# A minibinder for a Pseudomonas fimbrial adhesion domain

The surface this binder covers is made of β-strands and their adjoining loops on a fimbrial-type adhesion domain-containing protein from Pseudomonas. Two strands of the 70-residue binder pair with target strands through backbone hydrogen bonds. All structures here are models, and every verdict on binding is a prediction from the modeled interface rather than a measurement.

Target sequence: MCEGFNPTVKPPVKVYFEGNSVRDGLLNLNGVGQPGVAKGVAISLTNDKNVALPFSQDKAVALDWQSSGPGTEMYRFVANARYVPTGTEVAAGKADATLTYVLEYN

Starting binder: RRKRFKLPFKNSVRLLDDDDDDDDDEEEIEPPSYQFEIEVPPPDDDDDDPPPKVRIKSDRSYLRRKKKKQ

Co-folded model of the target and the binder:
Amino acid sequence: MCEGFNPTVKPPVKVYFEGNSVRDGLLNLNGVGQPGVAKGVAISLTNDKNVALPFSQDKAVALDWQSSGPGTEMYRFVANARYVPTGTEVAAGKADATLTYVLEYN
Amino acid sequence: RRKRFKLPFKNSVRLLDDDDDDDDDEEEIEPPSYQFEIEVPPPDDDDDDPPPKVRIKSDRSYLRRKKKKQ
Repeated sequence: MCEGFNPTVKPPVKVYFEGNSVRDGLLNLNGVGQPGVAKGVAISLTNDKNVALPFSQDKAVALDWQSSGPGTEMYRFVANARYVPTGTEVAAGKADATLTYVLEYN
Repeated sequence: RRKRFKLPFKNSVRLLDDDDDDDDDEEEIEPPSYQFEIEVPPPDDDDDDPPPKVRIKSDRSYLRRKKKKQ
């Protein structure tokens, strides 16, 4: 059987996200609609399996436990963020955004 | 118990002059993508939980040598 991890010491830590989102995994830019801010784009947020990140507590997901030896233990969550067109005309500009992540400790 | 943290994205969008994004066949230049990692140290019974760390990696390992015009 495959066991690439040690489950002996592994209290779960979970994460979910909050922010100005259109829907799970799609985050609007700060100040959209104002001069100098990019138009027609948003940030697509997915995990490393291209699944949209959850934006609600009831969908919180466990972080991946990793260790390469004593003193290296860490919960990790890897995600991809990319700018995507939203369907309207794209215009250059500032593309700042704010994502809140919420960690749940048991 | 839950803790909230903010992750600011700072960037800008530029329209490339010679950009051909009509991906029909091969892959040319893709829009930049960022990979970020949230690293949370294990909770410690002796103290408050250590703060998480976020690393933003520019995923620019894309190469233009993809078989494009074969």

Each mutant is built from, and compared with, the baseline: the best design so far. Substitutions are always in the binder, and target residues are labeled as such.

## Mutant 1

Pro32 to His, Ser33 to Thr and Phe36 to Gln alter the second strand. Pro32 grazes target Arg82 and Tyr83, Ser33 rests on that arginine, and Phe36 lies against target Leu45, Ala79 and Ala81.

The mutant ranks lower, and the model cannot place it with confidence. A polar amide may suit the hydrophobic pocket around position 36 poorly, though the other substitutions could contribute.

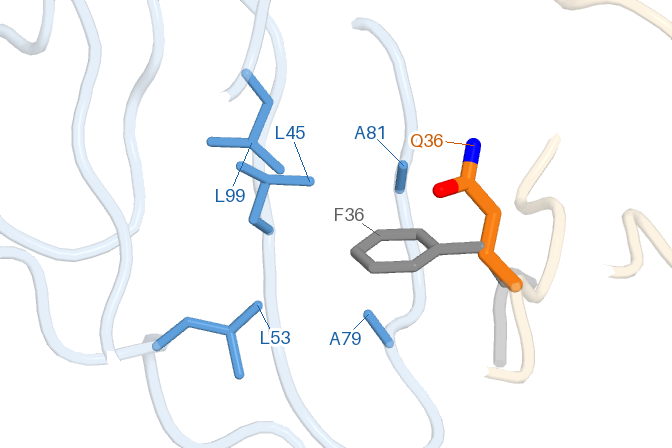
Phe36 to Gln near target Leu45, Leu53, Ala79, Ala81 and Leu99, with the old side chain gray, the new one orange and target residues blue. Each close-up shows one of several predicted models, with close polar atoms joined by dashes; the text follows the consensus of the predictions, so the two can differ.

## Mutant 2

The substitutions are Lys6 to Met, Leu15 to Asp and Ile38 to Arg. Lys6 touches target Thr98, Leu15 touches target Ala92, and Ile38 meets the rings of target Phe77 and Tyr101.

This combination comes out behind in the prediction, with no reliable pose. One plausible cause is the cost of burying arginine's charge in an aromatic pocket.

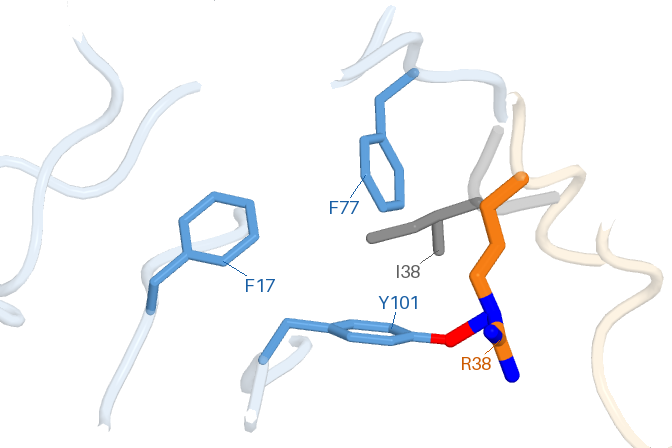
Ile38 to Arg, with target Phe17, Phe77 and Tyr101.

## Mutant 3

Phe5 to Tyr accompanies Leu15 to Met and Glu37 to Ser. Phe5 covers target Tyr101 and Leu103, Leu15 touches target Ala92, and Glu37 forms a salt bridge with target Arg76.

The ranking hardly moves. Tyr5 preserves the ring's contacts, Met15 only brushes the alanine, and Ser37 touches the arginine without pairing charges. The salt bridge appears dispensable.

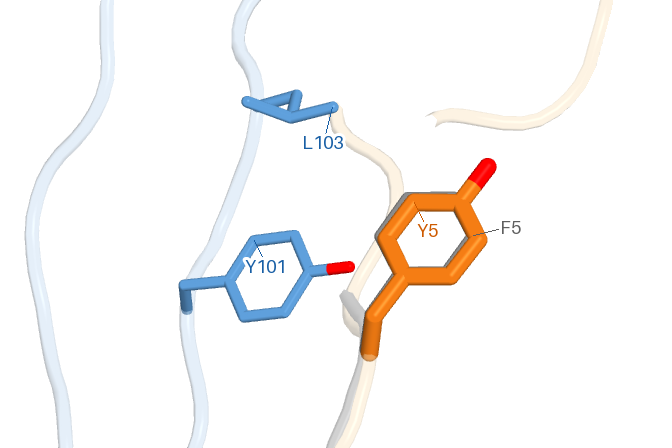
Phe5 to Tyr, with target Tyr101 and Leu103.

## Mutant 4

Arg2 to His replaces a hydrogen-bond partner of target Tyr16 and Gln57, while Glu37 to Gln neutralizes the partner of target Arg76.

Predicted binding is about the same. His2 bonds to target Gln57 and Glu104, and Gln37 to the arginine, so new polar contacts may compensate for those lost.

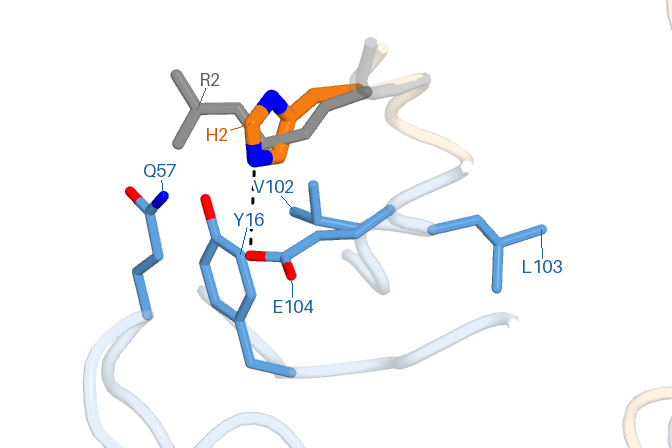
Arg2 to His, with target Tyr16, Gln57, Val102, Leu103 and Glu104.

## Mutant 5

This mutant combines Leu7 to Ile, Asn11 to Pro and Pro31 to Val. Leu7 contacts target Leu99 and Tyr101. Asn11 touches target Tyr83 and hydrogen-bonds to target Ala95 and Asp96, while Pro31 barely reaches that tyrosine.

It comes out ahead in the prediction and becomes the baseline. Ile7 keeps leucine's contacts, Pro11 rests on target Ala95 without the former hydrogen bonds, and Val31 packs against target Tyr83. Valine's preference for strands may help, as may a loop stiffened by proline.

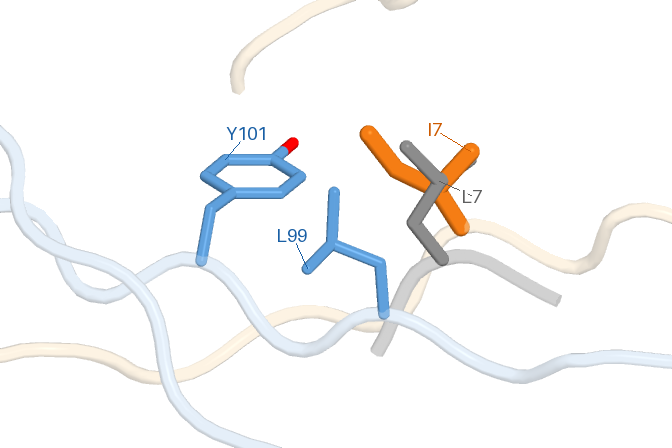
Leu7 to Ile, with target Leu99 and Tyr101.

## Mutant 6

Arg1 to Gly and Leu15 to Gly remove side chains lying on target Tyr105 and Ala95, respectively. Phe5 to Tyr adds a hydroxyl beside target Tyr101 and Leu103.

The mutant ranks level with the baseline. Gly1 retains the backbone bond to target Tyr105, Tyr5 packs like phenylalanine, and Gly15 loses steady contact. Neither deleted side chain seems essential.

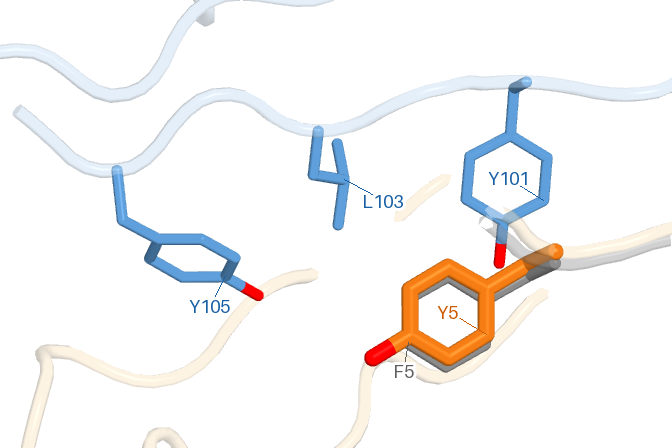
Phe5 to Tyr, with target Tyr101, Leu103 and Tyr105.

## Mutant 7

Here the substitutions are Lys3 to Val, Leu15 to Phe and Val40 to Glu. Lys3 leans on target Tyr105, Leu15 on target Ala95, and Val40 sits among target Leu63, Leu103 and Tyr105.

Together they are predicted to diminish binding. Val3 keeps only its backbone bond, although Phe15 gains hydrophobic neighbors. Glu40 hydrogen-bonds to target Tyr105 but leaves target Leu63, and partly burying its charge probably costs more than that bond returns.

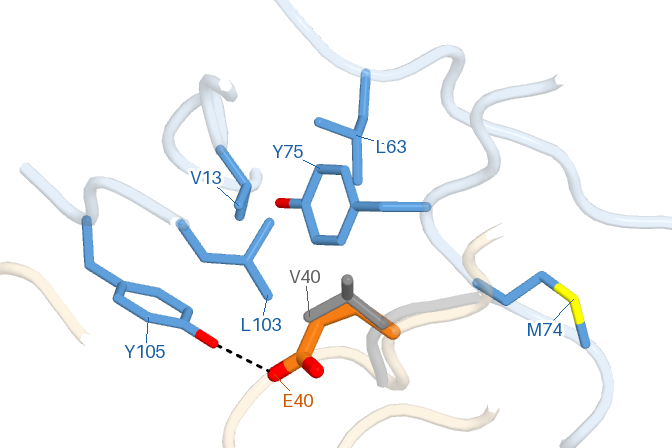
Val40 to Glu, with target Val13, Leu63, Met74, Tyr75, Leu103 and Tyr105.

## Mutant 8

Phe5 to Tyr, over target Tyr101 and Leu103, is paired with Gln35 to Ser, which shortens a side chain touching target Val78.

The prediction shows little difference. Tyr5 again maintains the packing, while Ser35 merely skims target Ala79 and Asn80, suggesting that the glutamine adds little.

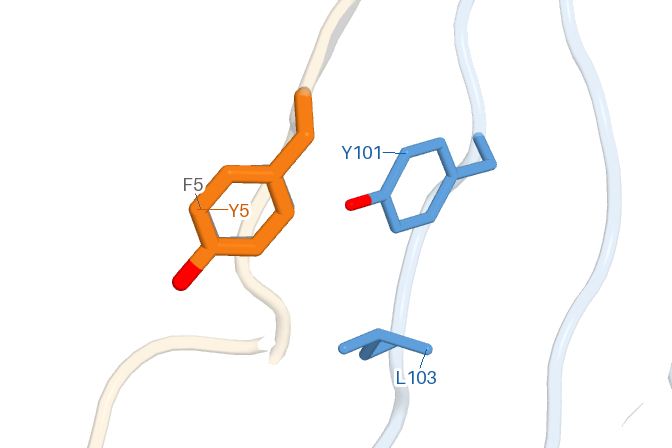
Phe5 to Tyr, with target Tyr101 and Leu103.

## Mutant 9

Arg4 to Leu is made with Pro8 to Met. Arg4 forms a salt bridge with target Glu18 and lies across target Thr100 and Val102; Pro8 grazes target Ala97.

The mutant keeps pace with the baseline. Leu4 still covers the threonine and valine, which may offset the missing bridge, and Met8 makes only glancing contact.

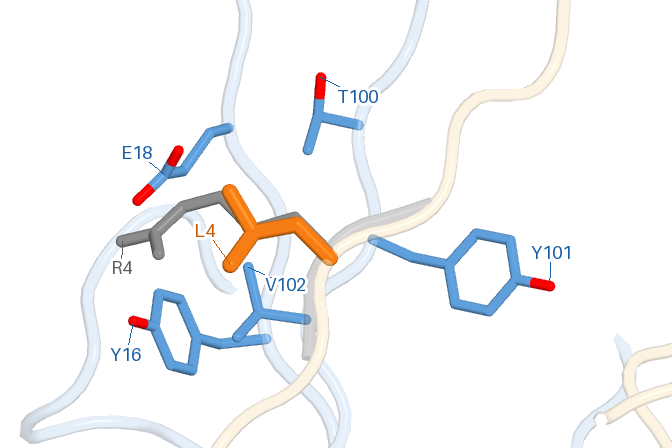
Arg4 to Leu, with target Tyr16, Glu18, Thr100, Tyr101 and Val102.

## Mutant 10

The substitutions are Arg2 to Tyr, Phe36 to Val and Pro42 to Ile. Arg2 bonds to target Tyr16 and Gln57, Phe36 contacts target Phe17, Leu45, Ala79 and Leu99, and Pro42 rests on target Trp65 and Glu73.

The ranking is essentially unchanged. Tyr2 keeps the glutamine bond, Val36 retains only its backbone pairing, and Ile42 additionally reaches target Lys10 and Tyr75. Those gains may mask a loss at position 36, or that site may need hydrophobicity more than bulk.

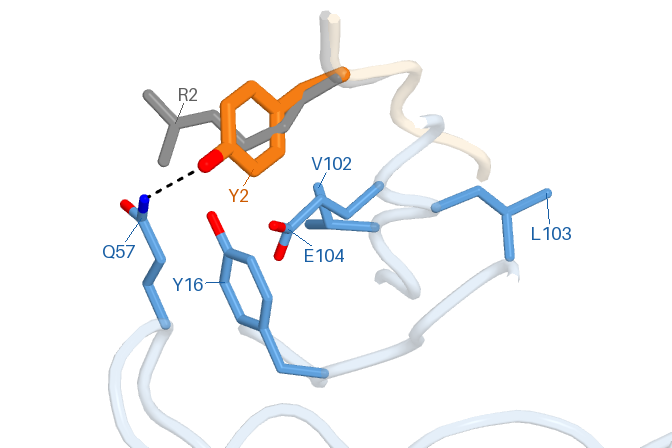
Arg2 to Tyr, with target Tyr16, Gln57, Val102, Leu103 and Glu104.

## Mutant 11

Arg14 to Leu, Tyr34 to Gln and Pro42 to Ala come together. Arg14 bonds to the backbone of target Gly36, Tyr34 lies on target Ala81, and Pro42 meets target Trp65 and Glu73.

The mutant falls behind in the prediction. Leu14 shifts to target Gly93 and Ala95, Gln34 keeps only its backbone bond, and Ala42 retains proline's partners. Lost aromatic packing or the lost arginine bond could be responsible.

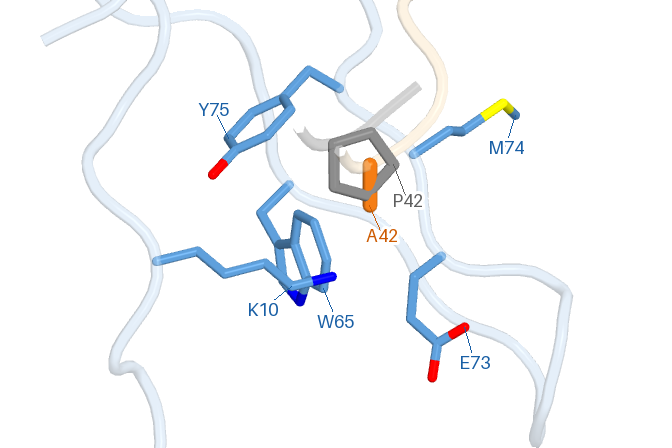
Pro42 to Ala, with target Lys10, Trp65, Glu73, Met74 and Tyr75.

## Mutant 12

Pro8 to Thr changes a residue that scarcely touches target Ala97, and Glu39 to Leu changes one resting on target Met74.

The pair is predicted to boost binding and is carried forward. Leu39 packs against target Arg76, probably along its nonpolar stem. Thr8 makes little contact, but restoring the backbone NH that proline lacks may steady the strand.

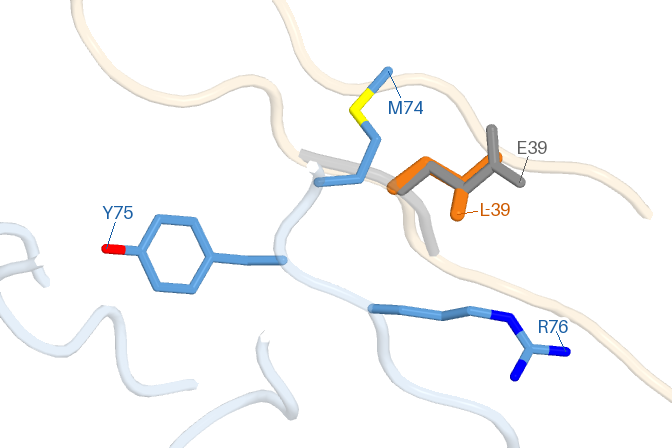
Glu39 to Leu, with target Met74, Tyr75 and Arg76.

## Mutant 13

Leu16 to Ile is combined with Ser33 to Asp. Leu16 contacts target Ala91 and Ala92, while Ser33 brushes target Ala81 and Arg82.

The result is a near tie. Asp33 gains a salt bridge to the arginine, while Ile16 loses steady contact. The effects may cancel, or both may be small.

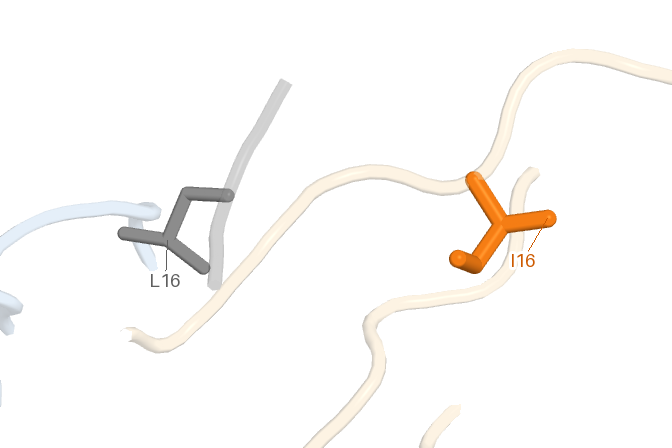
Leu16 to Ile, with the old binder laid onto the new pose and no target residue close enough to draw.

## Mutant 14

The substitutions are Lys3 to Ser, Ile7 to Leu and Pro41 to Gln. The old side chains touch target Tyr105, Tyr101 and, faintly, Met74, respectively.

Predicted binding holds steady. Ser3 keeps its backbone bond, Leu7 matches isoleucine's contacts, and Gln41 has no stable partner. This hints that positions 11 and 31 mattered more than position 7 in mutant 5.

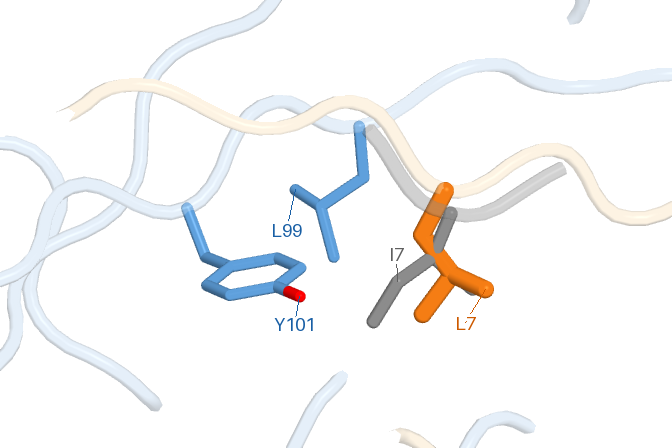
Ile7 to Leu, with target Leu99 and Tyr101.

## Mutant 15

Arg1 to Gly joins Lys10 to Arg and Ile29 to Tyr. Arg1 lies on target Tyr105, Lys10 touches target Asp96, and Ile29 has no consistent target contact.

The mutant ranks higher and becomes the baseline. Gly1 keeps its backbone bond and Arg10 still touches the aspartate. Tyr29 packs against target Val90 and Ala91 and hydrogen-bonds to the valine's backbone. This new foothold is the likeliest explanation, although it is not tested alone.

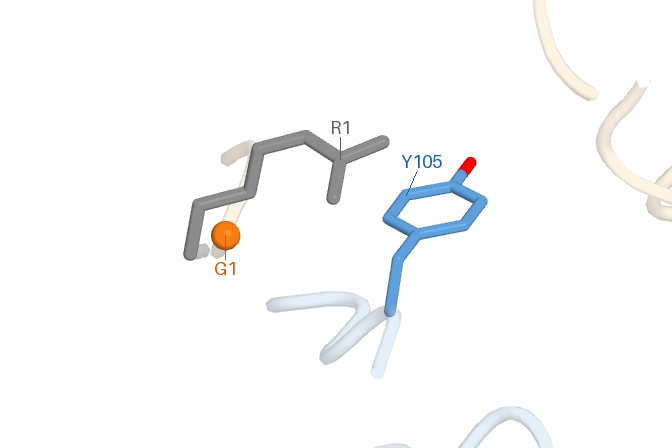
Arg1 to Gly, with target Tyr105.

## Mutant 16

This mutant carries Phe5 to Met, Ser12 to Asp and Leu39 to Asn. Phe5 covers target Tyr101 and Leu103, Ser12 skims the target loop from Gly93 to Ala95, and Leu39 spans target Met74 and Arg76.

It ranks below the baseline. Met5 loses the leucine, Asp12 lacks steady contact, and Asn39 loses the arginine. Reduced nonpolar coverage on both strands is a plausible cause.

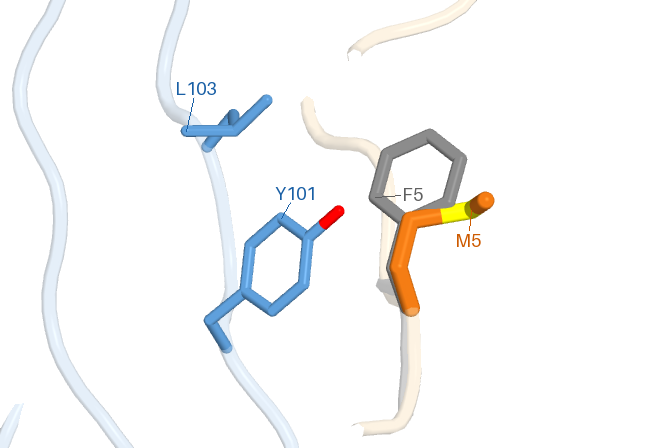
Phe5 to Met, with target Tyr101 and Leu103.

## What the target wants

The best design is mutant 15, which also inherits the substitutions of mutants 5 and 12. It ranks far higher than the starting binder, and its interface is predicted with confidence.

Final binder: GRKRFKITFRPSVRLLDDDDDDDDDEEEYEVPSYQFEILVPPPDDDDDDPPPKVRIKSDRSYLRRKKKKQ

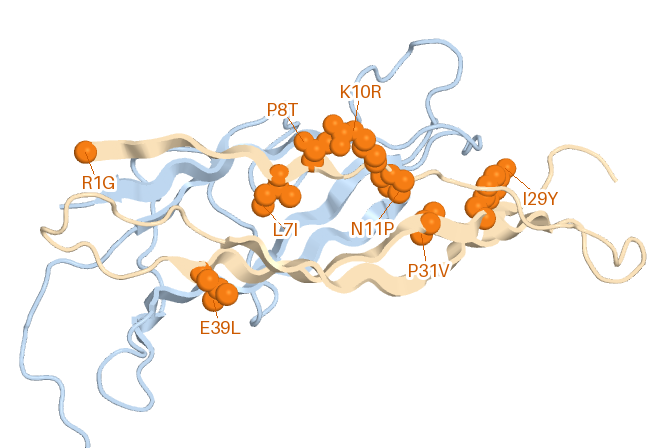
The final complex, with the target pale blue, the binder pale orange and side chains that differ from the start as orange spheres.

The predictions favor two backbone-paired strands, with binder residues 1 to 9 running along target Tyr105 to Ala97 and residues 32 to 40 along target Tyr83 to Tyr75. Nonpolar side chains appear to carry the interface: Phe or Tyr at binder position 5, Ile or Leu at 7, and hydrophobic residues at 36, 38 and 40. Leu39 over target Met74 and Arg76, Val31 against target Tyr83, and Tyr29 at the loop bearing target Val90 each belong to an improved mutant, as do Thr8 and Pro11.

Binder positions 1 to 4, 35 and 37 tolerate varied side chains, and individual salt bridges seem to count for little. The models argue against polar or charged residues at 36, 38 and 40, and more tentatively against losing the rings at 5 and 34. Because every mutant combines substitutions, these preferences remain inferences.